Mutating an antibody Fv against cytochrome C oxidase subunit II

The target is cytochrome C oxidase subunit II from Candidatus Pacearchaeota.

Target sequence: MGSSSDTNSNTKVITIDAKKFEFTPNMIKVKKGDNVKIVLNNEDFAHGISIPDFNVKGIDSVEFTADKTGTFQFRCPTICGSGHREMTGNLVVEE

Starting Fv, numbered sequentially along each chain: VH: EVQLVESGGGLVQPGGSLRLSCAASGFTSKYDVDHWVRQAPGKGLEWVSAINYDGGSAYYADSVKGRFTISRDNSKNTLYLQMNSLRAEDTAVYYCAREPLTKEGPIFGMAVWGQGTLVTVSS VL: DIQMTQSPSSLSASVGDRVTITCQASQDIYDDLNWYQQKPGKAPKLLIYDTDKLHTGVPSRFSGSGSGTDFTFTISSLQPEDIATYYCQQNWETPYTFGQGTKVEIK

Modelled complex:
Amino acid sequence: MGSSSDTNSNTKVITIDAKKFEFTPNMIKVKKGDNVKIVLNNEDFAHGISIPDFNVKGIDSVEFTADKTGTFQFRCPTICGSGHREMTGNLVVEE
Amino acid sequence: EVQLVESGGGLVQPGGSLRLSCAASGFTSKYDVDHWVRQAPGKGLEWVSAINYDGGSAYYADSVKGRFTISRDNSKNTLYLQMNSLRAEDTAVYYCAREPLTKEGPIFGMAVWGQGTLVTVSS
Amino acid sequence: DIQMTQSPSSLSASVGDRVTITCQASQDIYDDLNWYQQKPGKAPKLLIYDTDKLHTGVPSRFSGSGSGTDFTFTISSLQPEDIATYYCQQNWETPYTFGQGTKVEIK
Repeated sequence: MGSSSDTNSNTKVITIDAKKFEFTPNMIKVKKGDNVKIVLNNEDFAHGISIPDFNVKGIDSVEFTADKTGTFQFRCPTICGSGHREMTGNLVVEE
Repeated sequence: EVQLVESGGGLVQPGGSLRLSCAASGFTSKYDVDHWVRQAPGKGLEWVSAINYDGGSAYYADSVKGRFTISRDNSKNTLYLQMNSLRAEDTAVYYCAREPLTKEGPIFGMAVWGQGTLVTVSS
Repeated sequence: DIQMTQSPSSLSASVGDRVTITCQASQDIYDDLNWYQQKPGKAPKLLIYDTDKLHTGVPSRFSGSGSGTDFTFTISSLQPEDIATYYCQQNWETPYTFGQGTKVEIK
């Protein structure tokens, strides 16, 4: 249930539901310069999240600064069968 | 501390079958991924197969697909490799290995290894 | 399948030398590259994961760098106990694949 974010007042906390083989939502929009924390709500199996272009990988959550603009794939970094490539989403960082 | 011990290796004829076991002691996280990796005599490492904790996601190298089956029994904390239709090129030391993906410090690499079990496929 | 090409296949160096091994992936694997050490008759040992993260208990003379397709493993000052074969391994997608290995010897 809700994490009262006691971090930096500029930290944007985004919760993503995770199950085999999808993230919901699968598109996240943030602004350049945001401190971002993505938290997984794991519904069925223990999933992780990786955003390679920001060099972050974790189980349950990742935290990073969105310091460049563009569209960047996030994915589950754990082995989840042939559906592994399909458990993805996009992080969109806007100005 | 997690320890892995393989067993079940031996001499088998081409076309035969063999089942390898990997007993784990210590804690197993539901995030862990277990692997089989083999090494033919005098050769490098070759990844063979992997399975996640729930046993529903299993992956294989092309060279073994359709002949080998990875499985696990979580009540016994044991990983298996069923090897069917064995060929001479399957001769190798077989290692089990673990990718320990805990919440507090996931290691995305095979950080725990058994000592290996030798499989020899020869007539 | 992602092919991993290591270079050189073997090398000899003196104690105290800086040793560098390279690994090239056939496609972008971002930072999903691991390094293992294997001594004769022993199981492999994870040294570095995610390109540059030193596994617990591994001496700081070992390091890794790179991204994308080109990766480097370095021993800053070779020690006698570092005689081994070293393997890179991509962890980006199945089938996971290893480089062919680099045998390191003391001359």

Every structure and effect below is a computed prediction, unconfirmed by experiment.

1. Light-chain D31H/W92F yields a binder predicted to grip the target about as firmly as the starting design, which remains the running best. His31 rests against target Asn55, which the aspartate only grazed. Phe92 gives up the tryptophan's contact with target Pro52 but still lies against target Arg75 and keeps its backbone hydrogen bond there. A small gain and a small loss may be cancelling out.

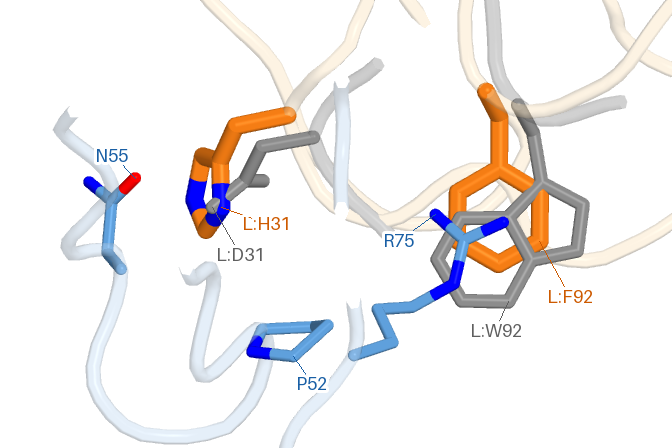
Light-chain D31H/W92F with target Pro52, Asn55 and Arg75, showing old side chains in gray, new ones in orange and target residues in blue. Dashes in these pictures mark polar contacts in a single prediction; only those that persist from model to model count as bonds in the text.

2. For the heavy-chain K103R/light-chain D32R variant, we'd expect binding to be far weaker than the running best's. Beforehand, heavy-chain Lys103 forms a salt bridge with target Asp60, and light-chain Asp32 pairs with target Lys57 and Arg75. The variant cannot be placed reliably, so its contacts are unknown. An arginine facing two positive residues is a plausible problem, though it isn't tested alone.

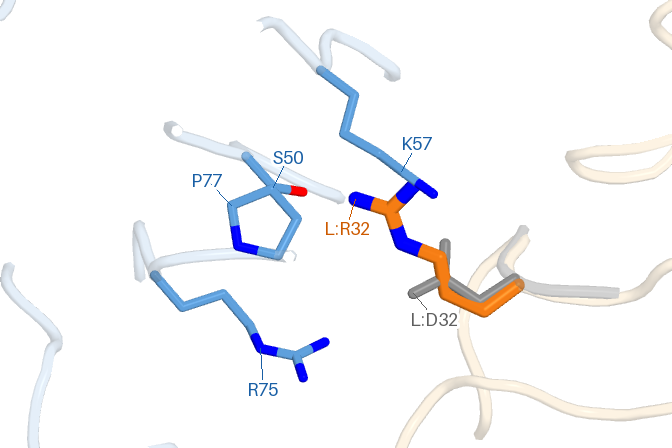
Light-chain D32R laid onto the earlier design's pose, near target Ser50, Lys57, Arg75 and Pro77.

3. Heavy-chain S57T/L101I seems, in the prediction, to hurt binding badly. Position 57 trades its packing against target Cys80 for a hydrogen bond to target Lys20, and Ile101 loses the leucine's contact with target Thr78. Both mutations look conservative, but each adds a branch next to the backbone, which may change how these loops sit.

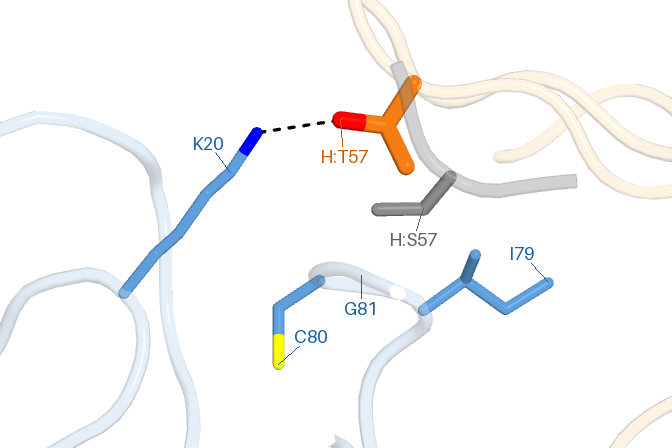
Heavy-chain S57T with target Lys20, Ile79, Cys80 and Gly81.

4. The complex with the binder bearing heavy-chain Y59G/light-chain D31R is predicted to be tighter, and this becomes the running best. Light-chain Arg31 packs against target Asn55 and hydrogen-bonds to it, probably helped by its longer reach. Heavy-chain Gly59 only brushes target Ile79, losing the tyrosine's packing there and its hold on target Gly81. Meanwhile, heavy-chain Tyr31 and Phe108 gain packing against target Asp60 and Gly58, respectively. Either mutation could be responsible.

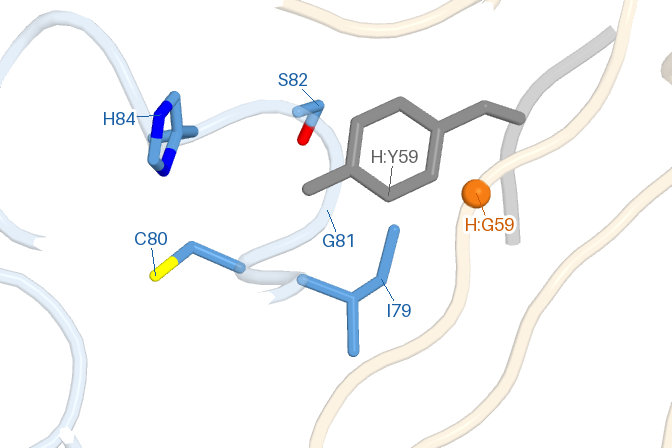
Heavy-chain Y59G beside target Ile79, Cys80, Gly81, Ser82 and His84.

5. The model suggests that heavy-chain G56Q/F108A leaves affinity lower than the running best's. Phe108, in CDR-H3, covers target Lys57, Gly58, Ile59 and Pro77, whereas alanine hardly reaches even Lys57. Gln56 also loses the glycine's backbone hydrogen bond to target Lys20. Heavy-chain Asn52 and Ser57 pick up hydrogen bonds, but these apparently don't cover the losses.

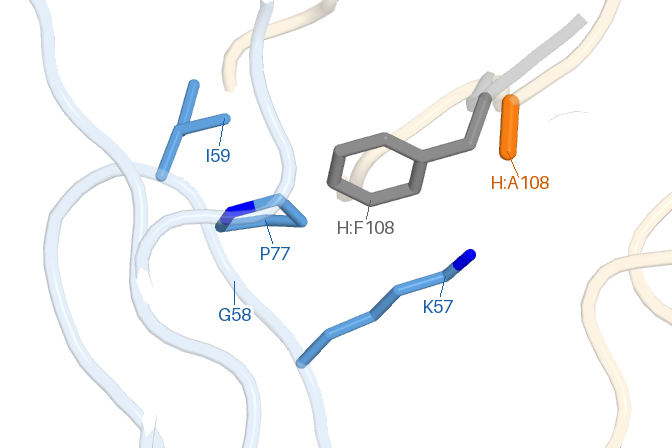
Heavy-chain F108A with target Lys57, Gly58, Ile59 and Pro77.

6. Introducing heavy-chain N52G/light-chain D32Y keeps predicted affinity about level, so the running best stays. Heavy-chain Gly52 loses the asparagine's contact with target Phe45. Light-chain Tyr32 replaces the salt bridge to target Lys57 with packing, and hydrogen-bonds to target Ser50 and Arg75. Its ring and hydroxyl may make up for the missing charge and for other contacts lost on the heavy-chain side.

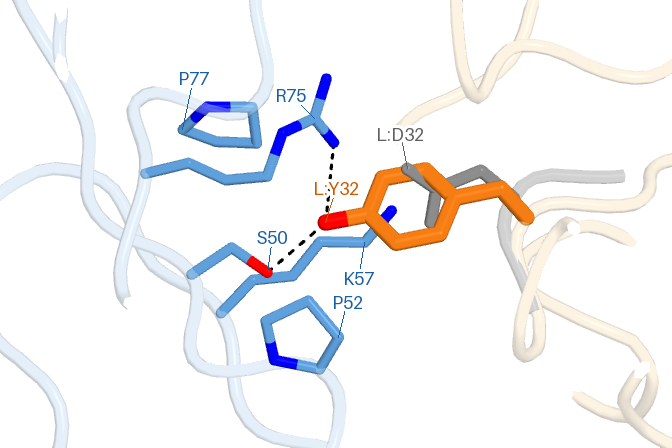
Light-chain D32Y among target Ser50, Pro52, Lys57, Arg75 and Pro77.

7. Light-chain R31D/T94S yields a binder expected to grip the target far less firmly than the running best. Going back to aspartate removes the hydrogen bond and most of the contact with target Asn55, while Ser94 loses a faint touch on target Ile79. This fits with Arg31 having helped in step 4, although T94S could share the blame.

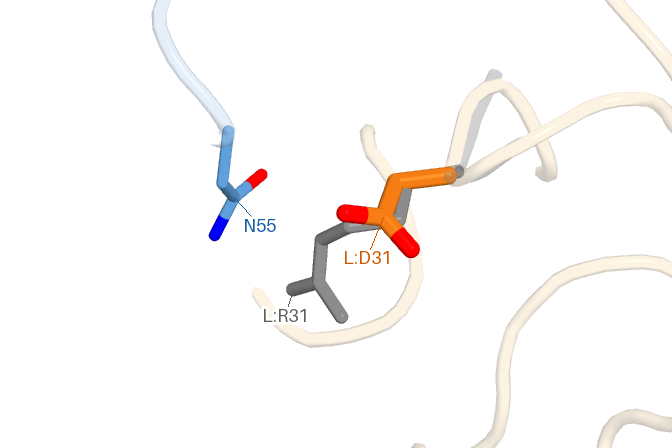
Light-chain R31D next to target Asn55.

8. For the heavy-chain F108Y/light-chain E93D variant, we'd expect binding on par with the running best's, and neither mutation is kept. Heavy-chain Tyr108 still sits against target Lys57 and Pro77, though no longer against Gly58 and Ile59. Light-chain position 93 swaps glancing contacts with target Arg75 and Arg85 for one with His84. Keeping an aromatic ring may preserve enough of the packing.

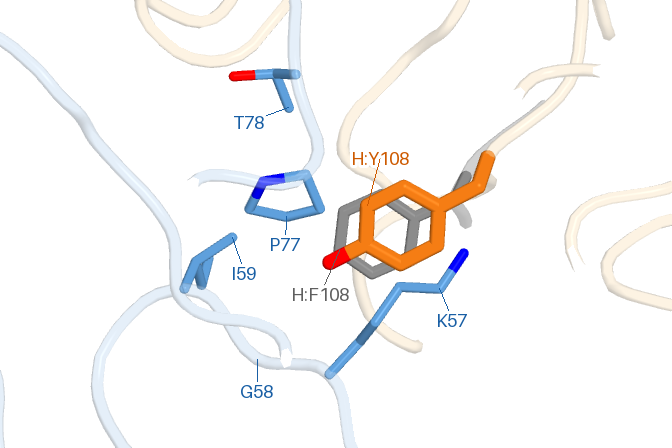
Heavy-chain F108Y with target Lys57, Gly58, Ile59, Pro77 and Thr78.

9. Heavy-chain F108D/light-chain D50Q appears to do serious harm to modelled binding. Heavy-chain Asp108 gains a salt bridge to target Lys57 but abandons target Gly58, Ile59 and Pro77. At the same time, light-chain Gln50 loses the aspartate's salt bridge to that lysine. One charge pair thus replaces another, probably leaving too little to compensate for the ring's nonpolar surface.

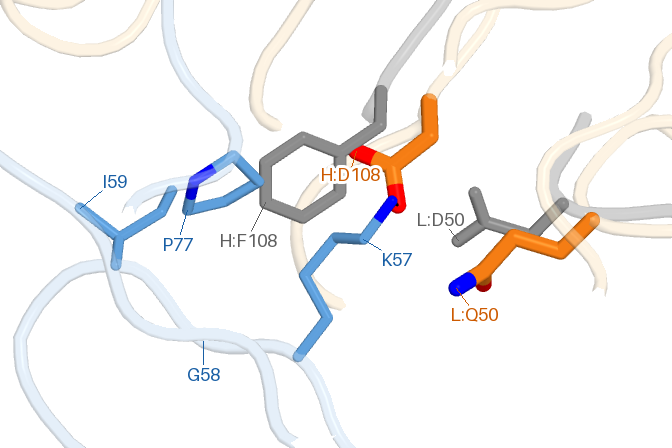
Heavy-chain F108D/light-chain D50Q around target Lys57, Gly58, Ile59 and Pro77.

10. With heavy-chain A58P/light-chain D50S, the complex is predicted to be looser than with the running best. Light-chain Ser50 hydrogen-bonds to target Lys57 where aspartate made a salt bridge. Heavy-chain position 58 skims target Ile79 either way, but loses a slight contact with target Gly81. The missing charge could explain this, as could proline's constraint on the backbone.

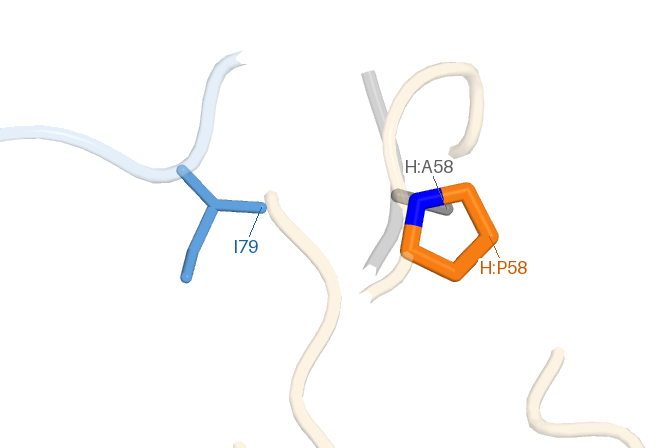
Heavy-chain A58P near target Ile79.

11. The model suggests that light-chain Y30F/D32Q leaves affinity about where it was, and the running best is unchanged. Phe30 lies against target Pro52 as the tyrosine did, so the hydroxyl looks dispensable. Gln32 gives up the salt bridge to target Lys57 for marginal contacts nearby. Together with step 6, this suggests that light-chain position 32 can do without a negative charge.

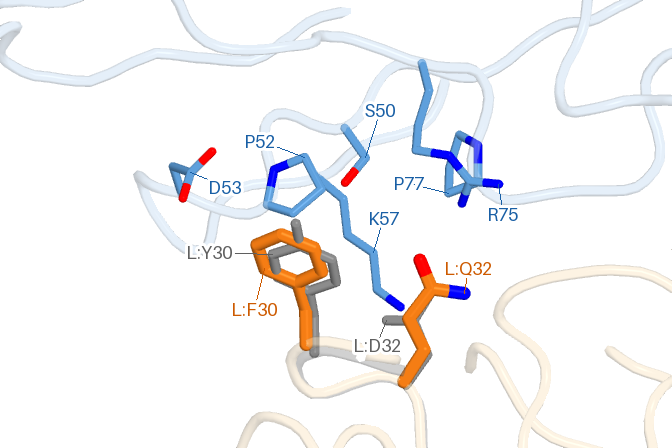
Light-chain Y30F/D32Q with target Ser50, Pro52, Lys57 and Arg75.

12. Introducing heavy-chain Y31H/N52W lowers predicted affinity relative to the running best. His31 keeps contact with target Ile59 and a hydrogen bond to target Asp60, but loses packing against Ala46 and Asp60. Trp52 extends beyond target Phe45 to Thr78 and Ile79. Elsewhere, heavy-chain Val33 comes off target Ile79 and light-chain Trp92 off target Pro52, so the added bulk may be displacing existing contacts.

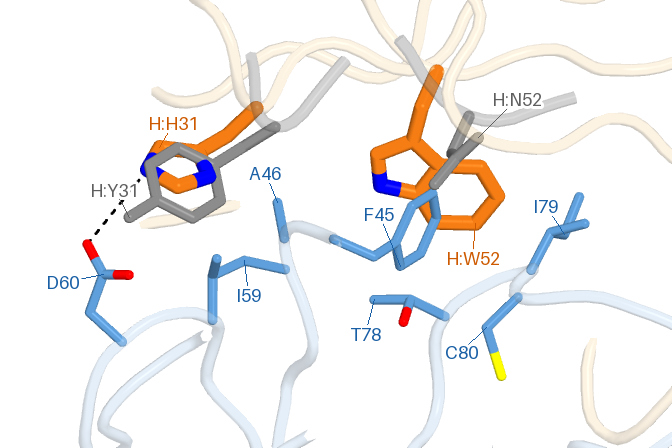
Heavy-chain Y31H/N52W with target Phe45, Ala46, Ile59, Asp60, Thr78 and Ile79.

13. Heavy-chain N52G/F108S yields a binder predicted to hold the target far less firmly than the running best. It removes the side chains that met target Phe45 and the patch around target Lys57 and Pro77, and no trustworthy binding arrangement emerges. Since N52G is tolerated in step 6, albeit with another partner mutation, suspicion falls mainly on replacing the ring with a small polar serine.

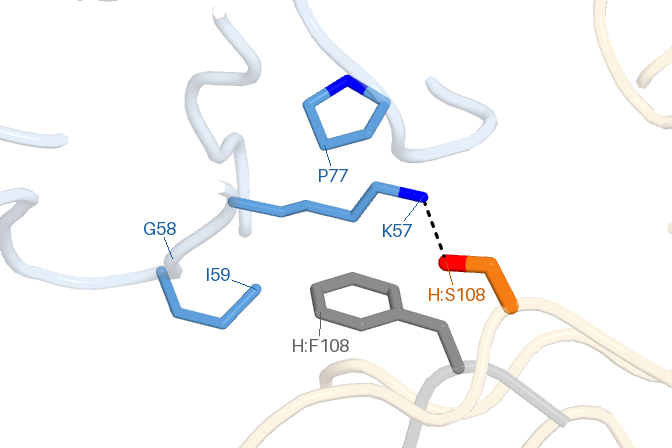
Heavy-chain F108S shown with target Lys57, Gly58, Ile59 and Pro77.

14. For the heavy-chain V33T/F108G variant, we'd expect weaker binding than the running best's. Gly108 retains none of the phenylalanine's contacts, and the more polar Thr33 only grazes target Ile79, where valine packed. Light-chain Arg31 also lets go of target Asn55, which suggests that the disturbance spreads across the interface.

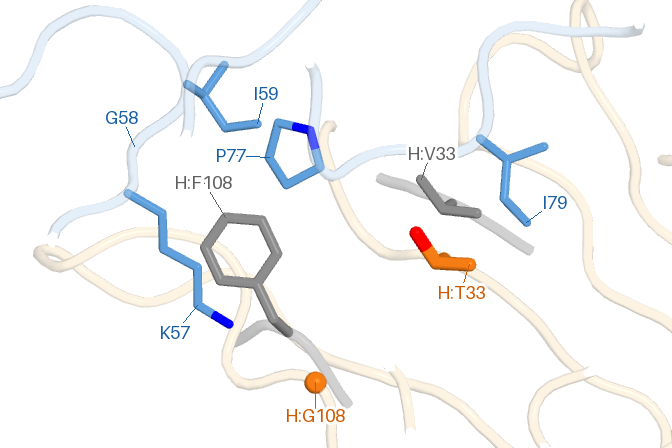
Heavy-chain V33T/F108G with target Lys57, Gly58, Ile59, Pro77 and Ile79.

15. Heavy-chain G59S/light-chain R31N seems not to matter for predicted binding and isn't carried forward. Heavy-chain Ser59 makes no lasting contact, where glycine made very little. Light-chain Asn31 loses the arginine's packing against target Asn55 but keeps a hydrogen bond to it. That bond may therefore matter more than length or positive charge.

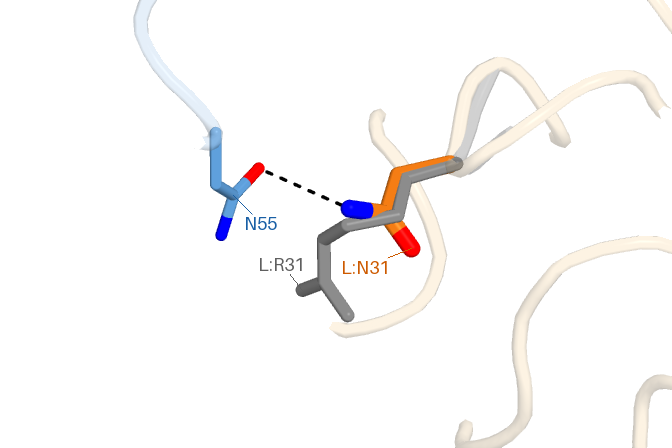
Light-chain R31N beside target Asn55.

16. The complex with the binder bearing heavy-chain L101A/light-chain Y30E is computed to be far looser than with the running best. Heavy-chain position 101 has no stable contact in either design, so direct contacts can't explain any effect there. Light-chain Glu30 stays against target Pro52 and adds a salt bridge to target Arg75. However, light-chain Trp92 loses both its Pro52 packing and its backbone hydrogen bond to Arg75, so the new pairing may disrupt a more useful arrangement.

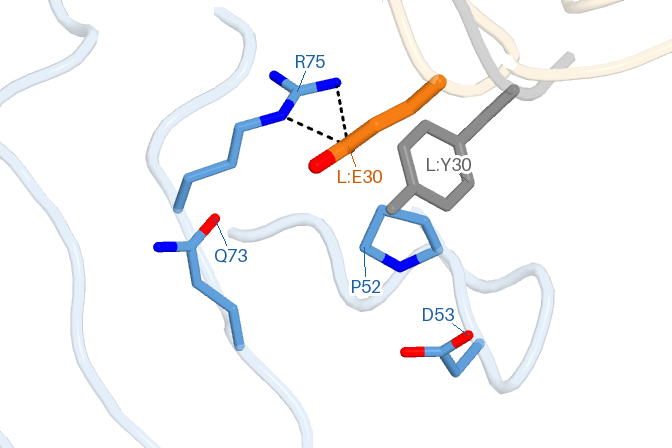
Light-chain Y30E with target Pro52, Asp53, Gln73 and Arg75.

17. The model suggests that heavy-chain Y31H/light-chain D32M leaves affinity far below the running best's. The original residues engage target Ala46, Ile59 and Asp60 (heavy-chain Tyr31) and target Lys57 (light-chain Asp32). The variant's placement is too uncertain for contacts to explain the drop. Y31H also features in the setback of step 12, but is isolated in neither case.

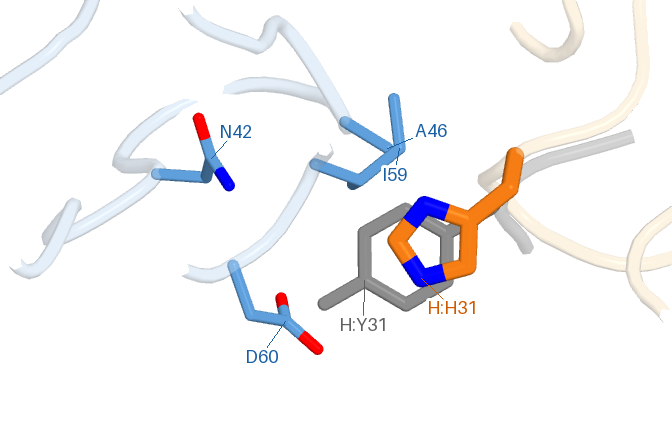
Heavy-chain Y31H shown with target Asn42, Ala46, Ile59 and Asp60.

18. Introducing heavy-chain Y31G/Y53G raises predicted affinity, making this the running best. Gly31 only skims target Ala46 and Ile59 and loses the hydrogen bond to target Asp60, while position 53 has no persistent contact before or after. Heavy-chain Pro106 gains packing against target Gly58, but heavy-chain Gly56 loses its bond to target Lys20 and light-chain Arg31 its packing against target Asn55. The contacts don't readily explain the gain. Removing two large rings may let the loops settle better.

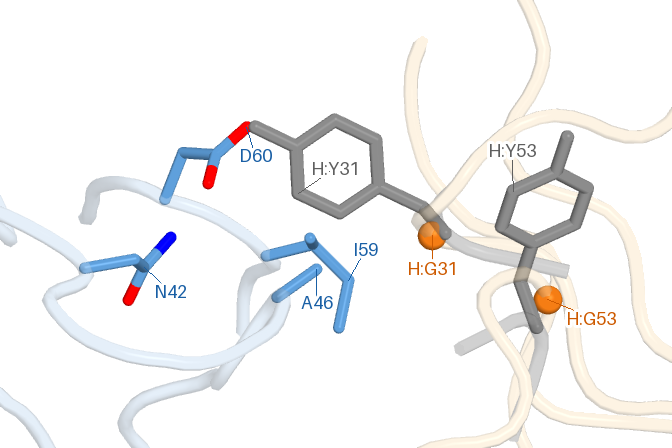
Heavy-chain Y31G/Y53G with target Asn42, Ala46, Ile59 and Asp60.

The overall best design carries heavy-chain Y31G/Y53G/Y59G and light-chain D31R, from steps 4 and 18. It is predicted to bind far better than the starting design, and its interface is modelled with confidence.

Final sequence: VH: EVQLVESGGGLVQPGGSLRLSCAASGFTSKGDVDHWVRQAPGKGLEWVSAINGDGGSAGYADSVKGRFTISRDNSKNTLYLQMNSLRAEDTAVYYCAREPLTKEGPIFGMAVWGQGTLVTVSS VL: DIQMTQSPSSLSASVGDRVTITCQASQDIYRDLNWYQQKPGKAPKLLIYDTDKLHTGVPSRFSGSGSGTDFTFTISSLQPEDIATYYCQQNWETPYTFGQGTKVEIK

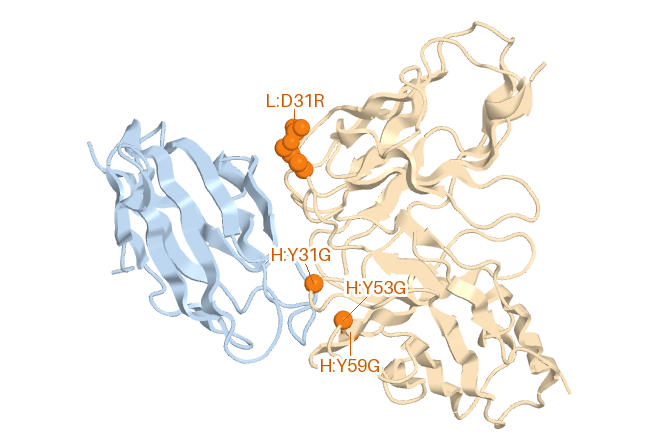
The whole final complex, with the target in pale blue, the binder in pale orange and side chains that differ from the start as orange spheres.

So what does this target want? The predictions favor an aromatic ring at heavy-chain 108, where phenylalanine covers target Lys57, Gly58, Ile59 and Pro77. Heavy-chain Leu101 and Pro106 add nonpolar packing around target Ile59, while heavy-chain Asp54 and Ser57 meet target Phe45, with the serine also hydrogen-bonding to the backbone of target Ile79. Glycines at heavy-chain 31, 53 and 59 are favored in the combinations tried, though none is tested alone.

On the light-chain side, the predictions favor aromatics at 30 and 92 near target Pro52, an intact backbone hydrogen bond from 92 to target Arg75, and a side chain at 31, arginine or asparagine, that hydrogen-bonds to target Asn55. Light-chain Asp32 and Asp50 both pair with target Lys57. Position 32 also accepts tyrosine or glutamine, whereas both variants lacking Asp50 fare worse.

Bearing in mind that every mutation comes paired with another, the predictions argue against small or charged residues at heavy-chain 108, histidine at heavy-chain 31, arginine or methionine at light-chain 32, and aspartate at light-chain 31. They also disfavor gaining a salt bridge at the expense of packing that is already in place.